# Reshaping a minibinder against an archaeal DUF309 protein

This site on an archaeal DUF309 domain-containing protein poses a mixed chemical problem. A helix presents greasy side chains among acidic and polar ones, while a neighboring loop exposes amides and backbone groups. A binder has to cover the nonpolar surface while compensating polar groups for the water they lose.

Target sequence: MTTPLPLNDVEMALLMVGISEFNNGRYWQAHEEWEDLWKRLKVDFPEPQYKALQGLIQCAALLYQYQKENPRGVSNMWSKLCEKMGRPGNLKFTYLWGIDVGHLLAKIESYFIAANNADWNLNCNLVQIHLSEELKVDGI

The starting binder had 80 residues and met the target with two helices: MKKGSSKSKRRKRIKRKIKELEEIRKELREEEREVAEMMKEALKKGEPPELLKKLAKIFFAVQAAMDKVDKKIEELYKKL

Computed backbone of the complex, before any changes:
Amino acid sequence: MTTPLPLNDVEMALLMVGISEFNNGRYWQAHEEWEDLWKRLKVDFPEPQYKALQGLIQCAALLYQYQKENPRGVSNMWSKLCEKMGRPGNLKFTYLWGIDVGHLLAKIESYFIAANNADWNLNCNLVQIHLSEELKVDGI
Amino acid sequence: MKKGSSKSKRRKRIKRKIKELEEIRKELREEEREVAEMMKEALKKGEPPELLKKLAKIFFAVQAAMDKVDKKIEELYKKL
Repeated sequence: MTTPLPLNDVEMALLMVGISEFNNGRYWQAHEEWEDLWKRLKVDFPEPQYKALQGLIQCAALLYQYQKENPRGVSNMWSKLCEKMGRPGNLKFTYLWGIDVGHLLAKIESYFIAANNADWNLNCNLVQIHLSEELKVDGI
Repeated sequence: MKKGSSKSKRRKRIKRKIKELEEIRKELREEEREVAEMMKEALKKGEPPELLKKLAKIFFAVQAAMDKVDKKIEELYKKL
């Protein structure tokens, strides 16, 4: 498991703006902010890392589709994000720029399962991303 | 006067603590949103990296406080 390259100040700000939108339930806006970040990372980050960011974007898209009660949309996003981030027990990154990916994916999976059972009663705002500087050094 | 049972008094105290923590979380989420908006404006204006670094430090601090608050709320719910 490799540690992602550090984000510069502009890149970190874009990540944080998207996290704020995500934590406030504005999943479409989080998706848009993180697409701006992704365009920058494609230029000079290793493919697994900017692909993992696409997985994060797809976490937001999954919750958006869940709010729209769109089971195919939820299933499609779950499949795509797992291609990019891995799945519980076999993640490509345990931590991504201070985000606990395992914790996030475990929460997102509950929404995938609920959508498969036509259960639309989960509160998406219970999924929160809490950045930690300590998680950036988890390899120590 | 009706005295609460020991269990009833304890549950009321725990519920009050949860509500206090929920107010703190609301304030922290407002601060998080405000810092993120400052970052967004700074990005648009091409402000110096020093400002972005300061805002990022505040954002990390707010995130850490939010995580602690959420963990405390979760622990208190387990006691109800």

All structures and changes in binding described here were computed, and none was measured experimentally.

## Leu43 to Ile and Gln63 to Asn

Together, these substitutions strengthened the modelled interaction, and the mutant became the current lead. On the binder's second helix, Gln63 had hydrogen-bonded to the backbone of target Leu131. The shorter Asn kept that bond and added one to the backbone of target Ile129. On the first helix, Ile43 retained leucine's contacts with target Val10 and Leu14 but lost Ala13. This mutant alone could not apportion the credit.

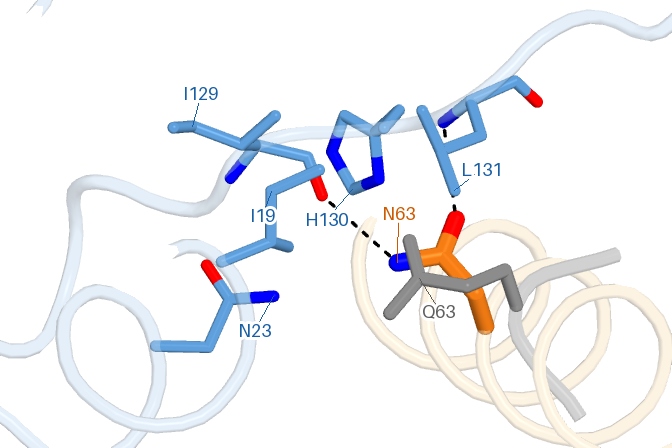
Gln63 to Asn near target Ile129 and Leu131, with the old side chain gray, the new one orange and target residues blue. Dashes in these pictures mark polar contacts in a single prediction; a bond that most other predictions lack is treated as absent in the text.

## Lys40 to Tyr

This first-helix substitution was predicted to diminish binding and was dropped. Lysine had rested against target Val17 and formed a salt bridge with target Glu33. Tyrosine touched both, but its neutral ring apparently could not make up for the lost charge pair.

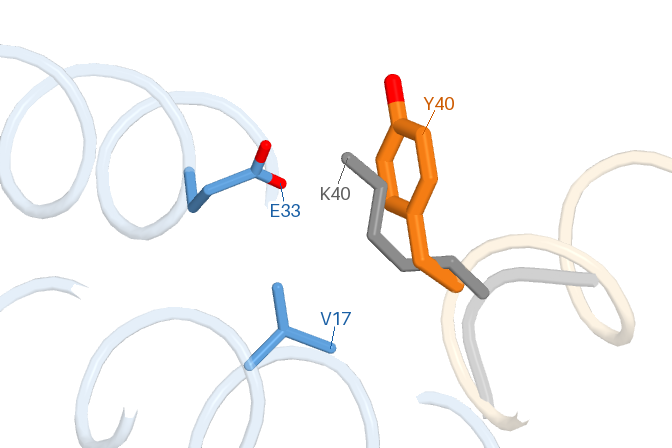
Lys40 to Tyr beside target Val17 and Glu33.

## Arg29 to Tyr

The modelled interaction became far weaker, so the current lead stood. From the first helix, Arg29 had hydrogen-bonded to target Gln128 and the backbones of Asn23 and Asn125, while its own backbone bonded to target Asn24. Tyrosine only grazed Asn23 and Asn24. A rigid ring probably could not imitate arginine's flexible reach and multiple donors.

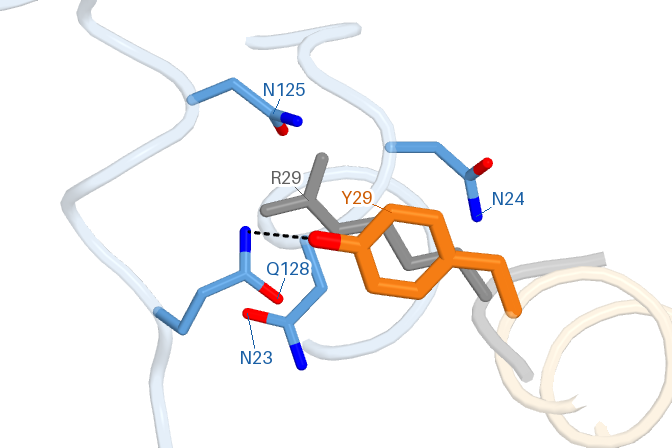
Arg29 to Tyr near target Asn23, Asn24, Asn125 and Gln128.

## Phe59 to Asp

By the model, this mutant was far less likely to bind, and it was discarded. Phe59, on the second helix, had covered target Met16, Ile19, Ser20 and Leu131, whereas aspartate reached only Met16. It likely left a largely hydrophobic patch underfilled and placed a charge where water was scarce.

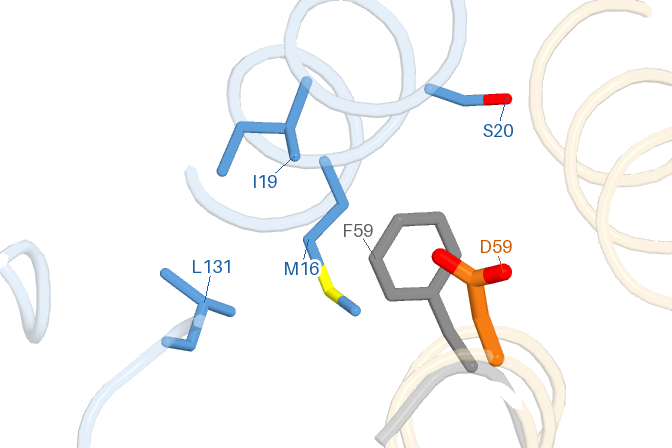
Phe59 to Asp among target Met16, Ile19, Ser20 and Leu131.

## Arg29 to Glu

Reversing this charge was expected to reduce affinity, and arginine stayed. Glutamate held no lasting contact with the target. Its carboxylate cannot donate hydrogen bonds to backbone carbonyls, which plausibly explains the lost links to target Asn23 and Asn125.

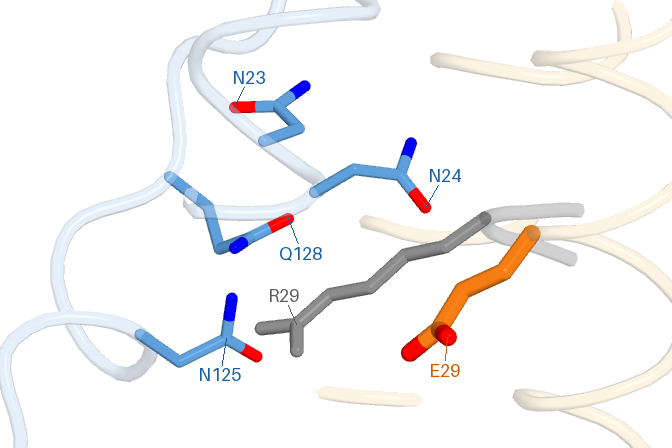
Arg29 to Glu near target Asn23, Asn24, Asn125 and Gln128.

## Ala56 to Ile

This mutant outperformed the current lead in silico and replaced it. Alanine, on the second helix, had touched only target Met16, while isoleucine also reached target Asp9. Nearby, binder Lys53 went from simple contact with Asp9 to a salt bridge. The larger side chain seemed to fill spare room at the edge of the hydrophobic patch.

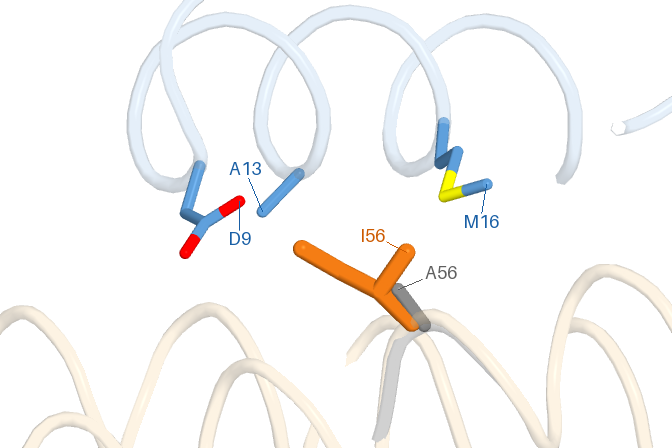
Ala56 to Ile beside target Asp9, Ala13 and Met16.

## Arg29 to Tyr and Phe60 to Leu

The pair was predicted to diminish binding, and neither was kept. Tyr29 replaced arginine's hydrogen bonds with its own, to target Asn125, Gln128 and the Asn23 backbone. On the second helix, Leu60 preserved phenylalanine's contacts with target Met16 and Leu131 but traded Ser132, Glu133 and Lys136 for Leu135. Either substitution could have carried the cost.

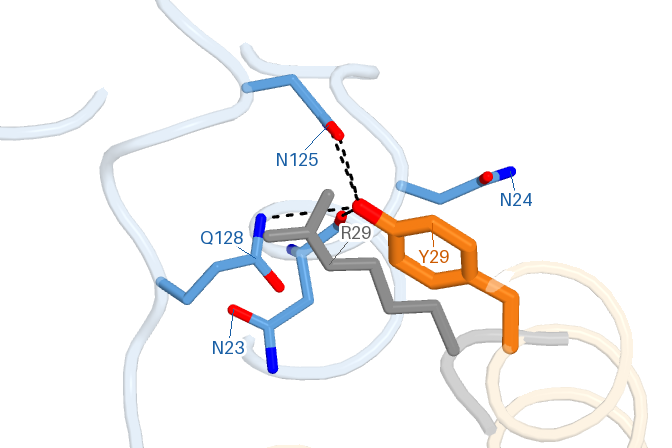
Arg29 to Tyr with target Asn23, Asn24, Asn125 and Gln128.

## Arg29 to Tyr in the Ile56 background

On its own, tyrosine also underperformed in silico and was set aside. Like arginine, it hydrogen-bonded to target Asn125 and Gln128, although it missed the Asn125 backbone. Binder Glu32 lost its bond to target Asn23, and binder Arg33 its salt bridge with target Glu21. Reasonable local contacts may thus have come at the neighbors' expense.

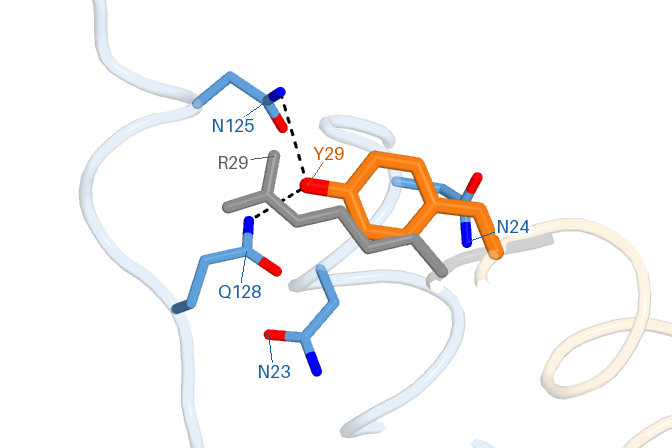
Arg29 to Tyr alongside target Asn24, Asn125 and Gln128.

## Arg29 to Tyr and Lys53 to Gln

This combination weakened the modelled interaction, leaving the current lead in place. Tyr29 lost arginine's hydrogen bonds and merely brushed target Asn23 and Asn24. Gln53 turned lysine's salt bridge with target Asp9 into a hydrogen bond. Because tyrosine alone was already unfavorable, glutamine's effect remained unclear.

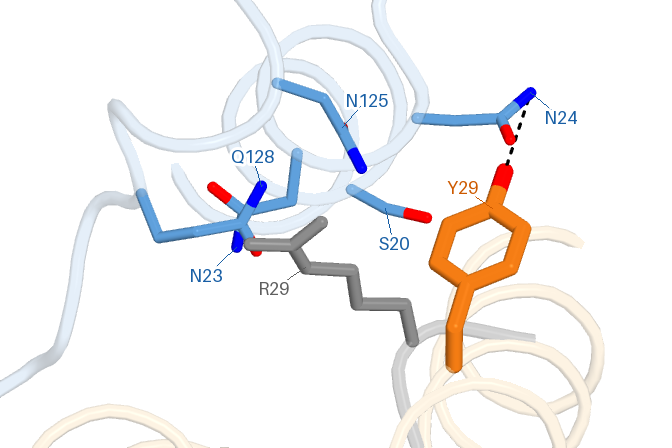
Arg29 to Tyr near target Ser20, Asn23, Asn24 and Gln128.

## Arg29 to Tyr and Glu37 to Asp

Reduced affinity was expected for this mutant, which was not carried forward. Glu37, on the first helix, had sat near the like-charged target Glu21, and the shorter aspartate withdrew from the interface. Any relief of repulsion was apparently too small to offset Tyr29, which again only skimmed target Asn23 and Asn24.

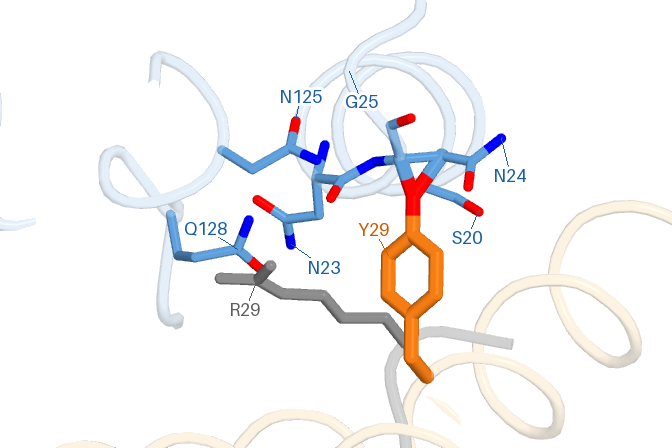
Arg29 to Tyr near target Asn23, Asn24, Gly25 and Asn125.

## Lys40 to Leu

Predicted binding was essentially unchanged, and lysine was retained. Leucine stayed against target Val17 but gave up the salt bridge with target Glu33. That bridge therefore looked dispensable, so its loss alone probably did not explain the earlier result with Tyr40. The ring's bulk or shape may have mattered too.

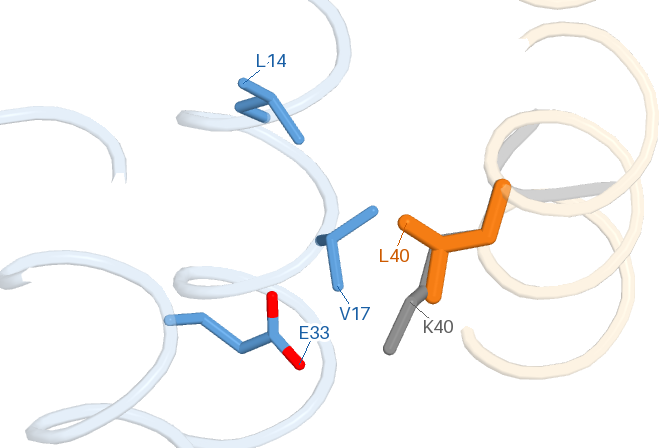
Lys40 to Leu beside target Leu14, Val17 and Glu33.

## Asp70 to Phe

This second-helix substitution was predicted to boost binding and joined the current lead. Aspartate had hydrogen-bonded to target Gln128 and His130, whereas phenylalanine lay against target Leu126 and Gln128. Binder Arg25 also took over from Arg29 in bonding to target Gln128 and the Asn125 backbone. Covering nonpolar loop surface may have been worth more than aspartate's bonds, for which water competes, though the rearrangement could also have contributed.

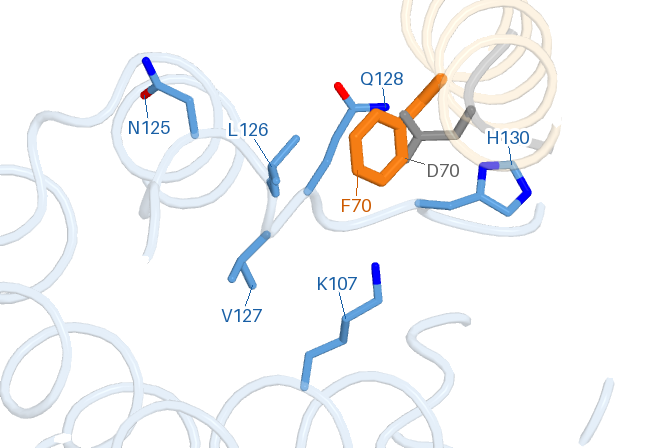
Asp70 to Phe near target Leu126, Gln128 and His130.

## Arg25 to Lys and Ala36 to Tyr

These first-helix substitutions made the modelled interaction much weaker, and both were dropped. Lys25 let go of target Asn125 and Gln128. Tyr36 kept alanine's contact with target Val17, reached Ser20 and hydrogen-bonded to Glu21, while binder Glu32 switched partners. Either the lost loop bonds or crowding by the ring could have been responsible.

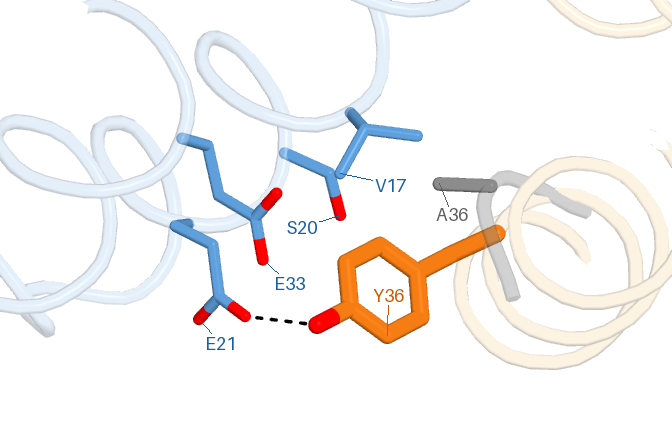
Ala36 to Tyr beside target Val17, Ser20 and Glu21.

## Asn63 to Gln

Restoring glutamine made binding less likely by the model, so asparagine stayed. Gln63 kept the bond to the backbone of target Leu131 but lost those to His130 and the Ile129 backbone. Binder Arg25 also lost its loop bonds. This reversal isolated position 63 and suggested that the shorter amide better matched the loop's geometry.

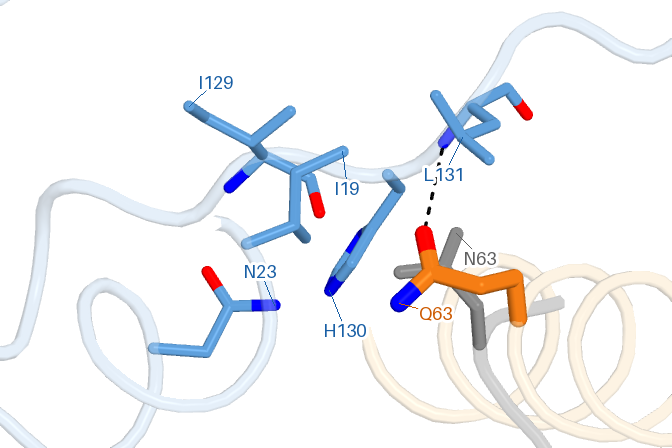
Asn63 to Gln near target Ile129, His130 and Leu131.

## Met66 to Ala and Asp67 to Arg

This second-helix pair underperformed in silico and was not adopted. Met66 had touched target Asn23 and Gln128, with a backbone hydrogen bond to the latter, and alanine preserved none of this. Arg67 leaned on target His130 as aspartate had. Lost packing was a plausible cause, but the charge reversal was not tested separately.

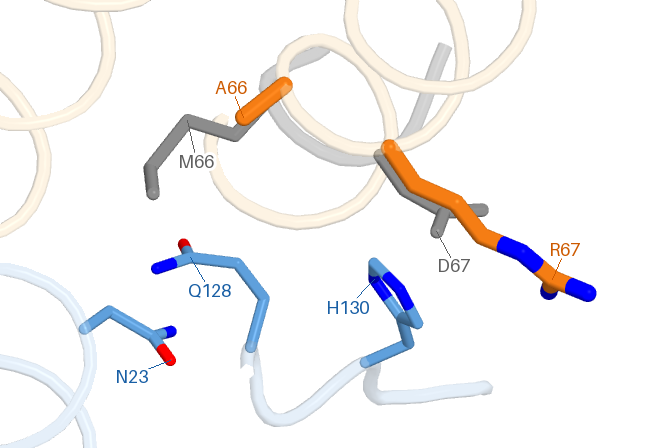
Met66 to Ala and Asp67 to Arg near target Asn23, Gln128 and His130.

## Arg29 to Glu in the Phe70 background

Glutamate was again expected to reduce affinity, and the current lead stood. It kept the backbone hydrogen bond to target Asn24 but lost arginine's packing there. Binder Arg25 released the target loop, and binder Arg33 lost its salt bridge with target Glu21. An acid between these arginines may have drawn them away from their partners.

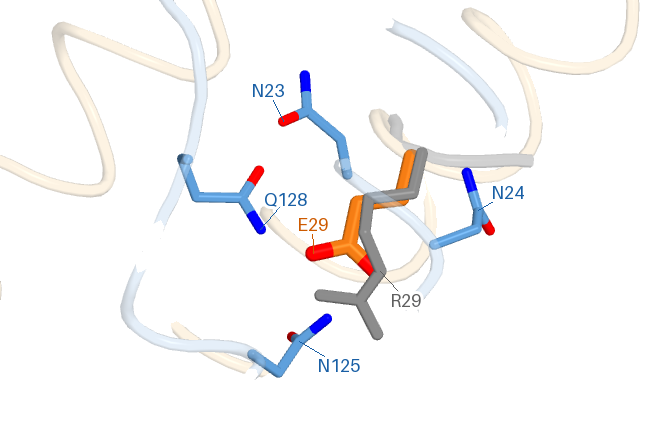
Arg29 to Glu with target Asn23, Asn24, Asn125 and Gln128.

## The resulting design

The best design combined Leu43 to Ile, Ala56 to Ile, Gln63 to Asn and Asp70 to Phe. It far outperformed the starting binder in silico, and its interface was predicted with confidence.

Final sequence: MKKGSSKSKRRKRIKRKIKELEEIRKELREEEREVAEMMKEAIKKGEPPELLKKLIKIFFAVNAAMDKVFKKIEELYKKL

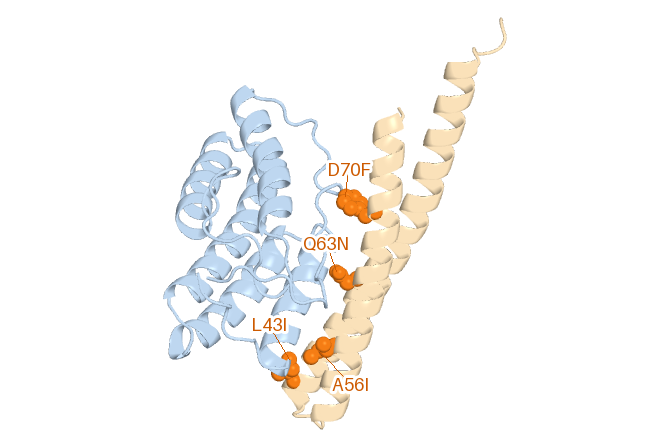
The final complex, with the target pale blue, the binder pale orange and the substituted side chains as orange spheres.

## What this target wants from a binder

The predictions favored hydrophobic bulk along the binder's second helix: isoleucine at 56 and phenylalanine at 59 around target Met16, and phenylalanine at 70 against target Leu126. Binder Phe60 and Met66 added packing, although neither they nor Ile43 were tested alone. At 63, the short amide of asparagine was preferred for bonding to the target loop's backbone.

On the first helix, the predictions favored arginine at 29, beside target Asn24. Binder Arg25 held the loop and binder Arg33 paired with target Glu21, though their individual worth was not isolated. Position 40 accepted lysine or leucine.

The choices to avoid, by the model, were aspartate at 59, tyrosine or glutamate at 29, tyrosine at 40, glutamine at 63, and the pairings of Lys25 with Tyr36 and Ala66 with Arg67.